Variants of an antibody Fv against a BrnT family toxin

Target, a BrnT family toxin from Alphaproteobacteria (residues unprefixed): MTFEWDGEKARANWAKHGVSFDLAEKFEFATALEYEDRDAIGEVRFVAVGLIGDRVYTMAYTERGEAVRVISLRYATRQEIRRYVENL

Starting Fv (heavy chain H: and light chain L:, each numbered sequentially): VH: QVQLVQSGAEVKKPGASVKVSCKASGYNFIEYTINWVRQATGQGLEWMGWMIPVPGNTGYAQKFQGRVTMTRNTSISTAYMELSSLRSEDTAVYYCARSPLGGEEEDDGAFDVWGQGTTVTVSS VL: QSVLTQPPSVSAAPGQKVTISCSGSSSILGSNNVYWYQQLPGTAPKLLIYSNSNRPSGIPDRFSGSKSGTSATLGITGLQTGDEADYYCGTRYYNGTNISVFGGGTKLTVL

Backbone model:
């Protein structure tokens, strides 16, 4: 699985959330809670709530061919953590 | 009352294993990571690893990789740490401590609640 | 050779102020939040400061924390004999996995 992103979005994400998009490579999709975000017009967006190490994160992404295009990456909210642990 | 209560003191011989329990109460066990930390007499704190109750993922300090196993039983809100192939150098007080799985960035990594400690003595 | 370096001991008289330092590399201490723990004799550690400068509920405001560059400081004012304890700084960083680390500890004596 390969990851890509827009540099300006990565910088904006760091400024807003304090999270590097480089962490996307360590995201555990196999145990993630995933769903489609239908708010965007155009490309279909997905949201995954899952583990990177000892913390739960929320990644927003799209699929481009065989690559995951990262849109945002942040720590999960307490509600998202609760849903994540309840669905496993 | 948010609380972590650990099992009682253990005396072991070299080569044996020990399993320490850590029972959580007063909070939602599955919303926090459990860490294990030990302290030999007159020494500092030494981090051993973390365990996430759901789905059960762990991360161990390199020093303990291959000898430590951290597990849990979520139905009774209890974490466990098992250390095998004990040596006299493993004589210490073993603590469990919790940290948040996420949420506020301000809280990442801090251990806000600690168990009372379990003394493990390994005598030759 | 600790990743986080603390003085082994400090002392001051009751009512005075003391500071305890914690230093490390820019990639570990500079880039990550610092925590402080108090360990009274014969007891488990207790969190005093998190996120560099925040106090948990129940910790009096005479305990303070700060971080600048590669150094963090715990300040204690109005020293009491009950403040005699070991004090540890700690942080969390990534190296293959998430790692928590503590300084070597500082013994505070109130005389």
């Amino acid at each position: 699985m390969t990851f890509e992103w827009d540099g300006e979005k990565a910088r904006a994400n760091w400024a807003k959330h304090g999270v590097s998009f480089d962490l996307a490579e360590k995201f555990e999709f196999a145990t993630a809670l995933e769903y489609e975000d239908r708010d965007a017009i155009g490309e279909v967006r997905f949201v995954a709530v899952g583990l990177i190490g000892d913390r739960v994160y929320t990644m927003a992404y799209t699929e481009r061919g065989e690559a995951v295009r990262v849109i945002s990456l942040r720590y999960a909210t307490r509600q998202e953590i609760r849903r994540y642990v309840e669905n496993l | 009352q948010v609380q972590l209560v650990q099992s009682g003191a253990e005396v072991k011989k070299p080569g044996a294993s020990v399993k320490v329990s850590c029972k959580a109460s007063g909070y939602n066990f599955i919303e926090y990571t459990i860490n294990w930390v030990r302290q030999a007499t007159g020494q500092g704190l030494e981090w051993m690893g973390w365990m996430i109750p759901v789905p059960g993922n762990t991360g161990y300090a390199q020093k303990f990789q291959g000898r430590v196993t951290m597990t849990r039983n979520t139905s009774i809100s209890t974490a466990y740490m098992e250390l095998s192939s004990l040596r006299s150098e493993d004589t210490a007080v073993y603590y469990c401590a919790r940290s948040p799985l996420g949420g506020e960035e301000e809280d990442d990594g801090a251990f806000d609640v600690w168990g009372q400690g379990t003394t493990v003595t390994v005598s030759s | 050779q600790s990743v986080l370096t603390q003085p082994p001991s400090v002392s001051a008289a009751p009512g005075q102020k003391v500071t305890i330092s914690c230093s490390g590399s820019s990639s570990i201490l500079g880039s990550n939040n610092v925590y402080w723990y108090q360990q009274l004799p014969g007891t488990a550690p207790k969190l005093l400061i998190y996120s560099n400068s925040n106090r948990p509920s129940g910790i009096p405001d005479r305990f303070s924390g700060s971080k600048s560059g590669t150094s963090a400081t715990l300040g204690i004012t109005g020293l009491q004999t009950g403040d005699e304890a070991d004090y540890y700084c700690g942080t969390r960083y990534y190296n293959g996995t998430n790692i928590s680390v503590f300084g070597g500890g500082t013994k505070l004596t109130v005389l």

All structures were computed, so every binding effect here is a prediction rather than a measurement.

Round 1 paired H:G102A with H:G103N. In this variant, the binder's predicted hold on the target was far weaker. In CDR-H3, H:Gly102 had grazed Arg55, Ala76 and Ile81, while H:Gly103 made a backbone-to-backbone hydrogen bond with Ala76. The variant could not be placed reliably. The loop may have needed glycine's small size or flexibility at one or both positions. The starting design remained the running best.

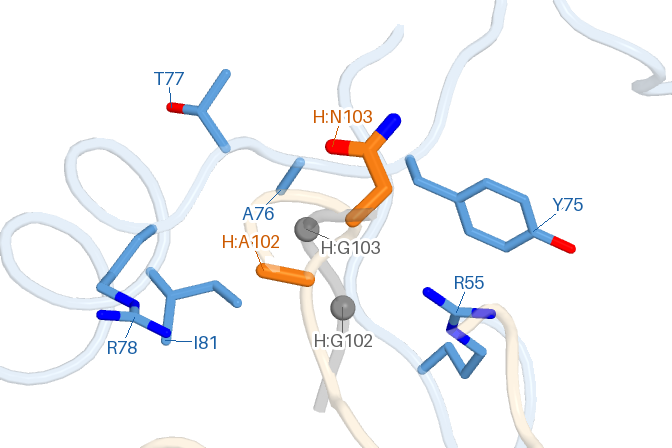
H:G102A and H:G103N near Arg55, Ala76 and Ile81, with old side chains gray, new ones orange and target residues blue. Each close-up shows one of several predicted models, with close polar atoms joined by dashes; the text follows the consensus of the predictions, so the two can differ.

Round 2 logged H:L101Y against the running best: predicted far worse. H:Leu101 had packed against Val56 and Ile81, its backbone hydrogen-bonding to Arg55 and Val56. With tyrosine, no dependable binding mode emerged. The larger, rigid ring and its hydroxyl probably fitted this aliphatic patch poorly, and leucine stayed.

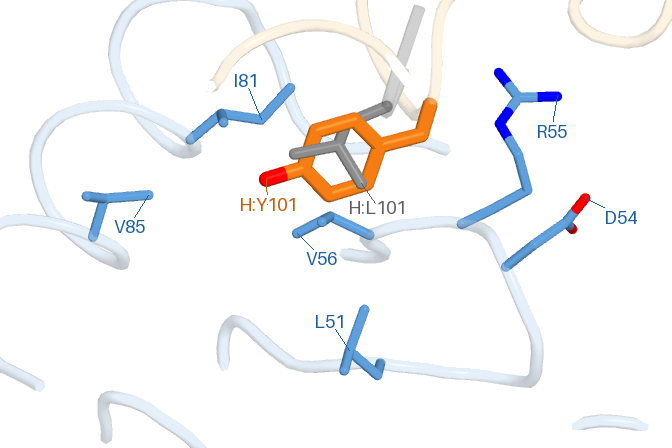
H:L101Y with target Leu51, Val56, Ile81 and Val85.

Round 3 tried H:I52V in CDR-H2, and the predicted affinity improved. Isoleucine and valine both rested against Leu51 and Asp54, so the contacts did not explain the gain. Removing one carbon may have eased the fit while preserving a branched, nonpolar surface. This variant became the running best.

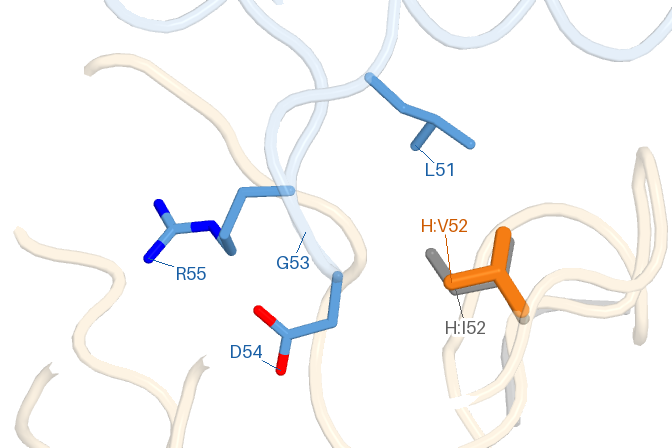
H:I52V beside target Leu51, Gly53 and Asp54.

Round 4 combined H:L101D, H:D108Q and L:Y94W, which made the binder far inferior to the running best in modelled binding. H:Leu101 had covered Val56 and Ile81, whereas H:Asp108 only brushed Arg55 and L:Tyr94 only brushed Lys26. The variant had no trustworthy pose and was dropped. Placing a carboxylate against hydrophobic side chains was a plausible cause, though the three replacements were not separated.

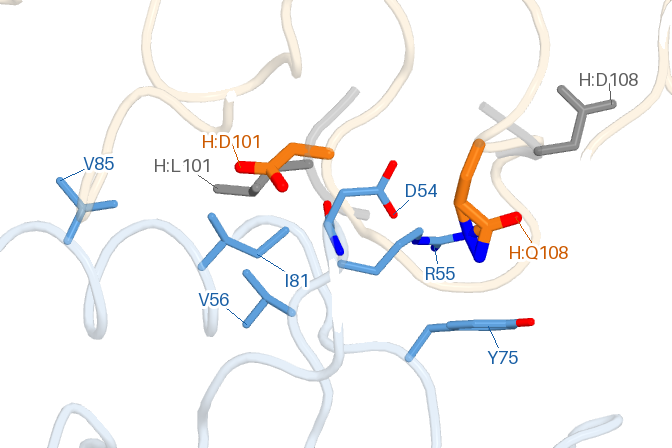
H:L101D and H:D108Q with target Arg55, Val56, Tyr75 and Ile81.

Round 5 introduced H:V52S, L:R92E and L:N98Y. The computed binding call: greatly weakened relative to the running best. H:Val52 had packed against Leu51 and Asp54, L:Arg92 had formed a salt bridge with Asp54, and L:Asn98 had hydrogen-bonded to its backbone. Three partners of that aspartate thus changed at once, and no reliable complex resulted. Charge reversal at L:92 could have turned attraction into repulsion, but its share was unknown. None was kept.

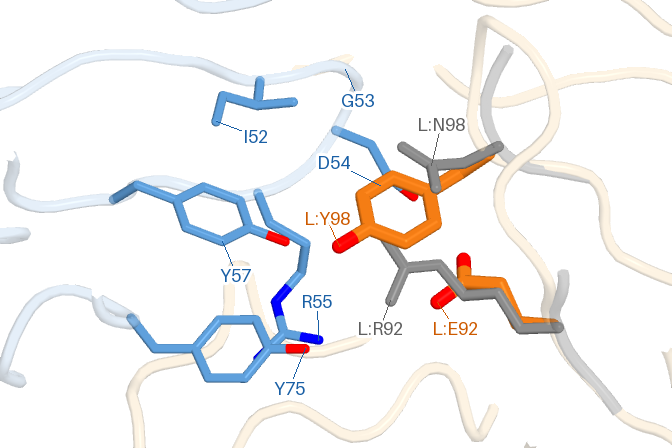
L:N98Y and L:R92E laid onto the earlier design's pose, near target Asp54, Arg55 and Tyr57.

Round 6 tested H:G103N with H:D107E, and the binder's predicted hold was essentially unchanged. H:Asn103 lost glycine's backbone hydrogen bond to Ala76 and only skimmed Arg55, Tyr75 and Ala76. Either acid at H:107 barely reached Arg55. The Ala76 bond therefore looked dispensable, and H:G102A became the likelier source of the loss in round 1. The running best stood.

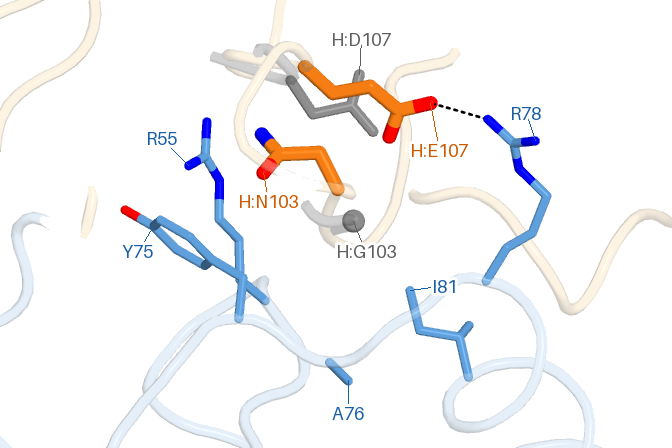
H:G103N and H:D107E with target Arg55, Tyr75 and Ala76.

Round 7 logged H:P55T plus L:N98P against the running best: predicted better. H:Pro55 had touched Thr31, Leu51 and Leu88, of which threonine kept only Leu51. L:Pro98 gave up asparagine's hydrogen bond to the Asp54 backbone and lay against both Gly53 and Asp54. Elsewhere, the H:Pro100 backbone gained a hydrogen bond to Arg55, and H:Asn57 lost contact with Leu51. Freeing CDR-H2 of a proline or stiffening CDR-L3 with one might have helped, but neither was tested alone. Both were carried forward.

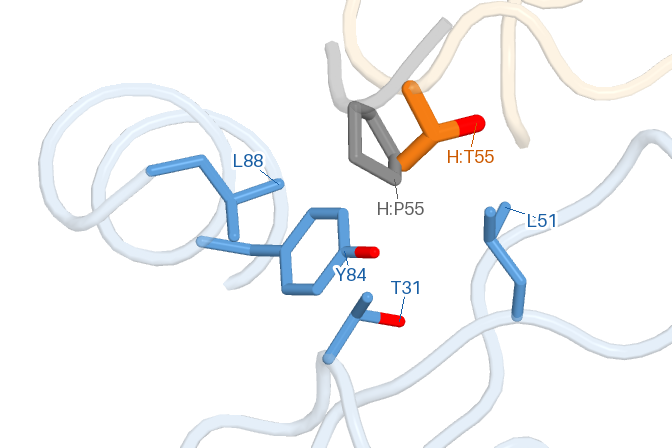
H:P55T with target Thr31, Leu51, Tyr84 and Leu88.

Round 8 made the single replacement L:Y94F, for which the predicted affinity held steady. Tyrosine had leaned on Leu23, and phenylalanine reached both Leu23 and Ile52. The hydroxyl appeared unnecessary, yet the added hydrophobic contact brought no clear benefit. Tyrosine remained in the running best.

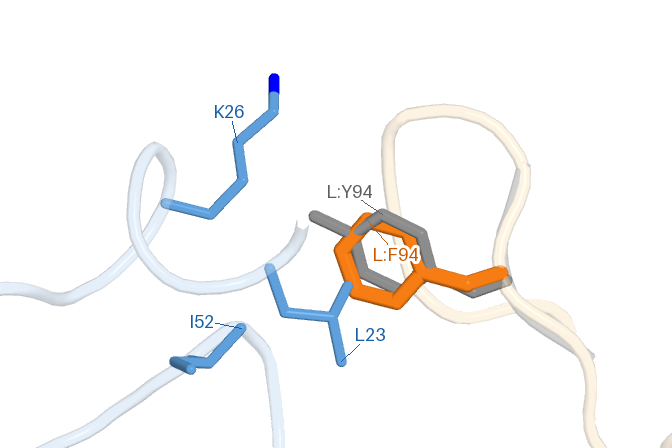
L:Y94F near target Leu23, Lys26 and Ile52.

Round 9 joined H:L101F and L:P98R, leaving the binder far inferior to the running best in expected binding. H:Phe101 added Leu51, Tyr84 and Val85 to leucine's packing partners but lost the backbone hydrogen bond with Val56. L:Arg98 traded proline's packing for a salt bridge to Asp54, close to the positive Arg55. H:Val52 also left Leu51, and H:Pro100 lost its bond to Arg55. Broader hydrophobic contact apparently could not offset disturbed backbone bonding and nearby like charge. The pair was discarded.

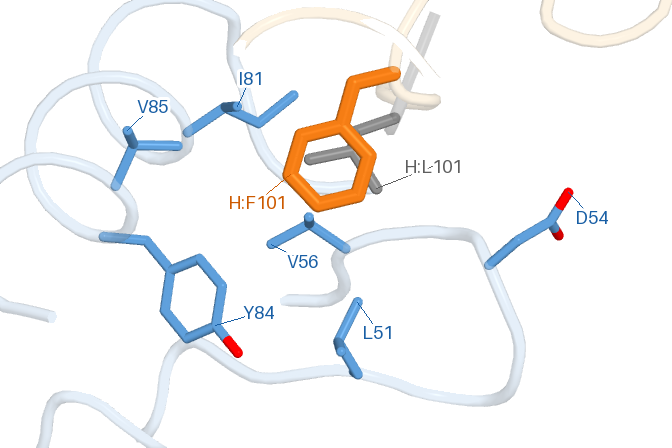
H:L101F among target Leu51, Val56, Ile81, Tyr84 and Val85.

Round 10 introduced L:Y93V. The computed binding call: about unchanged relative to the running best. Neither residue made lasting contact with the target, which probably explained the tolerance. A backbone hydrogen bond to Arg55 was lost at H:Pro100 and another gained at H:Asp107. The replacement was not adopted.

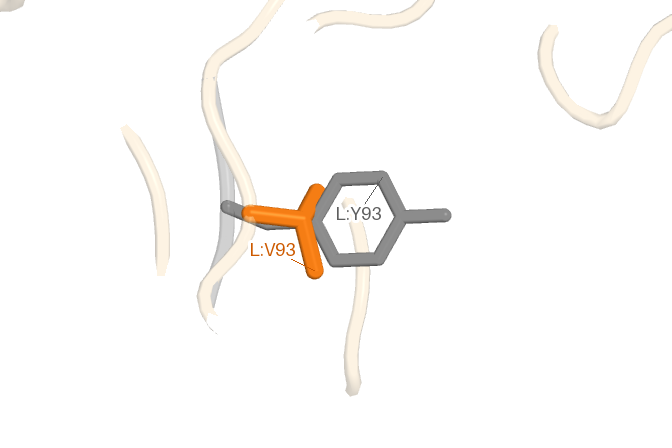
L:Y93V, with no target residue near enough to draw.

Round 11 tested L:P98R alone, and the binder's predicted hold was weaker. Where proline had lain against Gly53 and Asp54, arginine formed a salt bridge with Asp54 but also pressed against the like-charged Arg55. The H:Pro100 bond to Arg55 disappeared again. Repulsion, or loss of the fit over Gly53, may have outweighed the new ion pair. The smaller drop than in round 9 suggested that H:L101F had done additional harm there. Proline stayed.

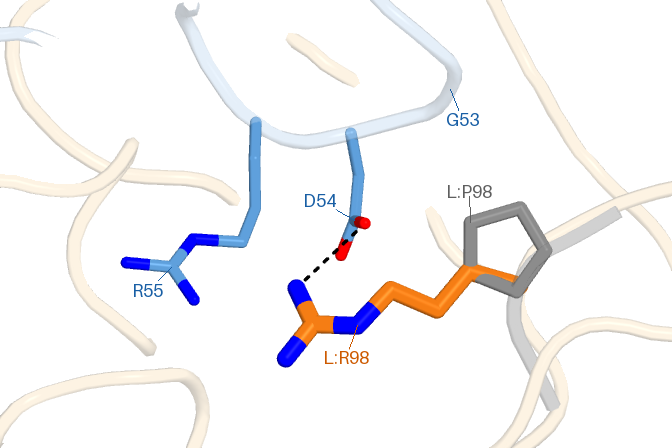
L:P98R beside target Gly53, Asp54 and Arg55.

Round 12 logged L:G96Y against the running best: predicted roughly equivalent. Glycine and tyrosine both made only glancing contact with Lys26, although nearby L:Tyr94 picked up Ile52. The position seemed to lie at the rim, with room for a ring but little for it to grip. Glycine was retained.

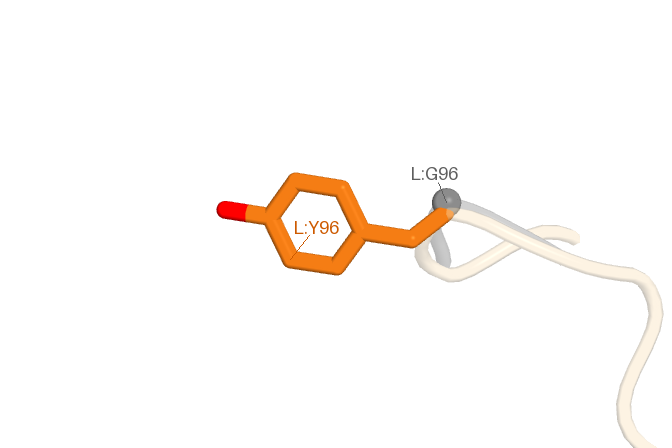
L:G96Y, with no target residue within drawing distance.

Round 13 tried H:G102P, and the predicted affinity declined sharply. Unlike the lightly touching glycine, proline packed against Asp54 and Arg55 and was modelled with a backbone hydrogen bond to Val56. The backbones of H:Leu101 and H:Gly103 gained bonds to Arg78 and Arg55, respectively. However, H:Val52 lost Leu51, H:Val54 lost Val85, and H:Pro100 lost its bond to Arg55. Proline's constrained backbone probably rearranged CDR-H3 at the expense of CDR-H2 packing. It was not kept.

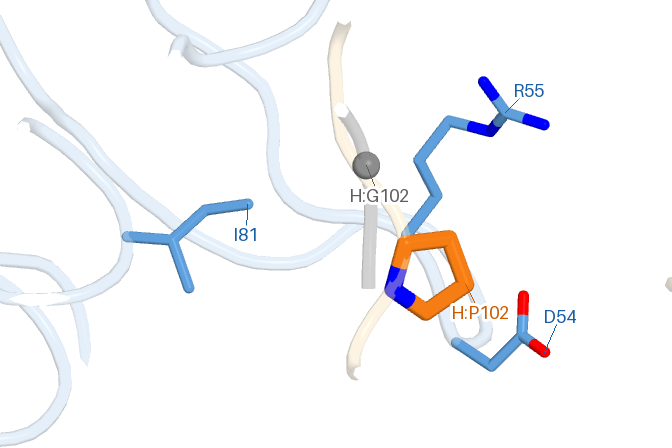
H:G102P with target Asp54, Arg55 and Ile81.

Round 14 combined H:W50K and H:V52N, which in predicted binding made the design far inferior to the running best. H:Trp50 had covered Gly53 and Asp54, whereas lysine found no stable partner. H:Asn52 hydrogen-bonded to Asp54 but lacked valine's contact with Leu51. The pose shifted, bringing H:Glu31 against Arg82 and Val85 while separating H:Val54 from Val85 and H:Asn57 from Glu28. Polar groups seemed poor substitutes for this nonpolar surface, though either replacement could have dominated. Both were dropped.

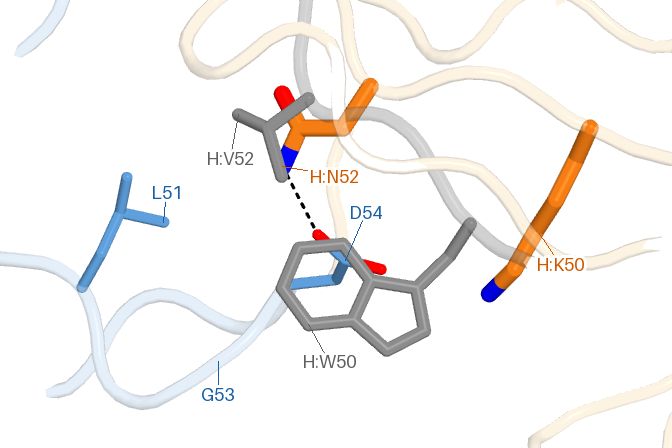
H:V52N and H:W50K with target Leu51, Gly53 and Asp54.

Round 15 introduced H:I30L, H:E106G and L:Y94F. The computed binding call: improved relative to the running best. H:Leu30 in CDR-H1 met Val85 as isoleucine had, and neither residue at H:106 held a steady contact. L:Phe94 again added Ile52 to Leu23. Since L:Y94F alone had been neutral, the gain probably involved the heavy-chain replacements, perhaps through a subtler fit or a more flexible, less acidic CDR-H3. The contacts did not settle this. All three entered the running best.

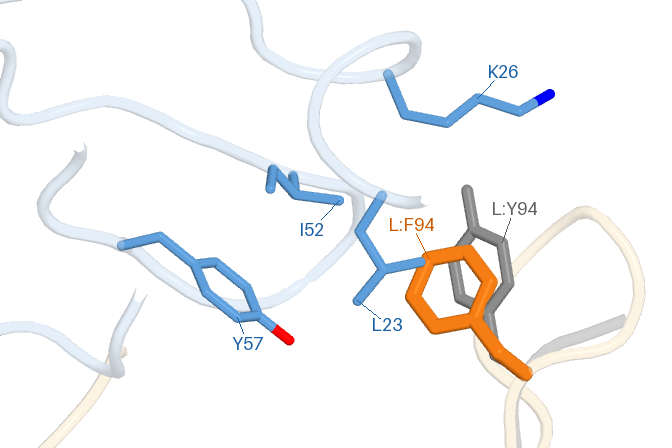
L:Y94F with target Leu23, Lys26, Ile52 and Tyr57.

Round 16 paired H:D108Q with L:P98Y, and the binder's predicted hold was much the same. Both residues at H:108 merely grazed Arg55 and Tyr75. L:Tyr98 exchanged proline's contacts with Gly53 and Asp54 for packing against Ile52, Arg55 and Tyr57, plus a hydrogen bond to Tyr57. H:Thr33 now touched Asp54 without bonding to its backbone. Gains and losses may have cancelled, and the running best stood.

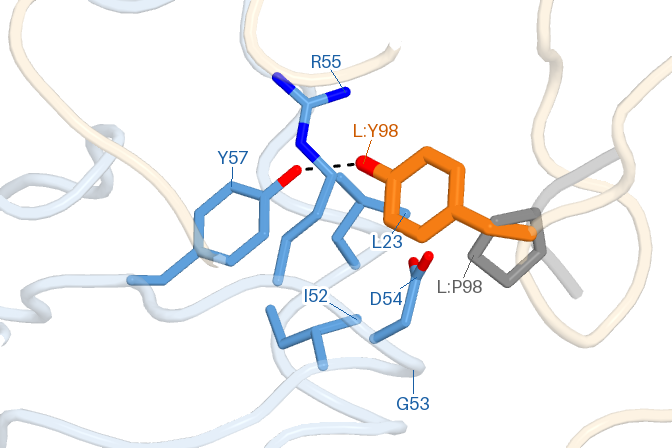
L:P98Y among target Ile52, Gly53, Asp54, Arg55 and Tyr57.

Round 17 logged H:D107N against the running best: predicted about equivalent. Aspartate had only brushed Arg55 and Tyr75, while asparagine packed against Tyr75 and bonded to Arg55 through its backbone. Neither the negative charge nor these added contacts appeared decisive, and the replacement was left out.

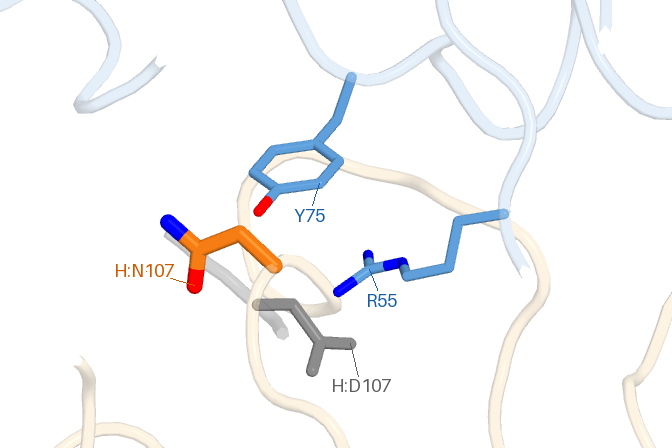
H:D107N beside target Arg55 and Tyr75.

Round 18 combined H:P100A, H:G102L and L:F94Y, and the predicted affinity declined. H:Ala100 lost proline's faint contact with Arg55. H:Leu102 packed against Arg55, which glycine had only skimmed, and took over the Val56 backbone bond from H:Leu101. L:Tyr94 hydrogen-bonded to Lys26 instead of covering Leu23 and Ile52. The bonds from H:Thr33 to Asp54 and H:Asn57 to Glu28 also vanished. The CDR-H3 rearrangement resembled round 13, implicating H:102 without isolating it. None was carried forward.

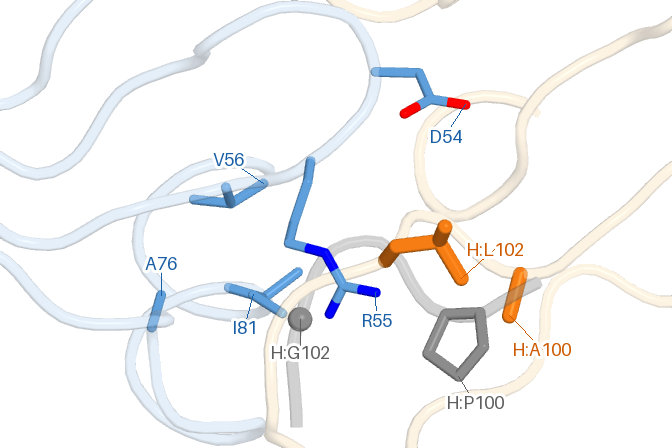
H:G102L and H:P100A with target Arg55, Val56, Ala76 and Ile81.

The best design overall came from round 15 and carried H:I30L, H:I52V, H:P55T, H:E106G, L:Y94F and L:N98P. It had a confidently modelled interface and was predicted to bind far better than the start.

Final sequence: VH: QVQLVQSGAEVKKPGASVKVSCKASGYNFLEYTINWVRQATGQGLEWMGWMVPVTGNTGYAQKFQGRVTMTRNTSISTAYMELSSLRSEDTAVYYCARSPLGGEEGDDGAFDVWGQGTTVTVSS VL: QSVLTQPPSVSAAPGQKVTISCSGSSSILGSNNVYWYQQLPGTAPKLLIYSNSNRPSGIPDRFSGSKSGTSATLGITGLQTGDEADYYCGTRYFNGTPISVFGGGTKLTVL

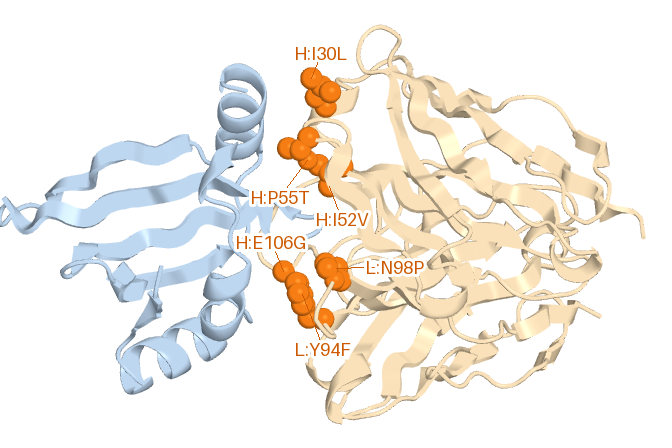
The whole final complex, with the target pale blue, the binder pale orange and side chains differing from the start as orange spheres.

Taken together, the predictions favored a binder fitted closely around the target stretch from Leu51 to Val56. In CDR-H3, that meant leucine at H:101, packed against Val56 and Ile81 and bonded to the Val56 backbone, followed by glycine at H:102. Around Gly53 and Asp54, the preferred set was a broad aromatic at H:50, a compact hydrophobic valine at H:52, a positive arginine at L:92 and proline at L:98, where tyrosine was also tolerated in one pairing.

Farther out, the favored design placed H:Leu30 and H:Val54 against Val85, H:Thr55 against Leu51, and L:Phe94 against Leu23 and Ile52. H:Thr33 and H:Asn57 supplied hydrogen bonds to Asp54 and Glu28 but were never varied. H:103, H:107, H:108, L:93 and L:96 accepted replacements with little predicted effect.

The predictions disfavored variants with an aromatic or acidic residue at H:101, any tested side chain at H:102, polar residues at H:50 or H:52, an acid at L:92, or arginine at L:98, although several of these were seen only in combination. Extra contacts were an unreliable guide: the models preferred modest changes that preserved the central packing and backbone geometry.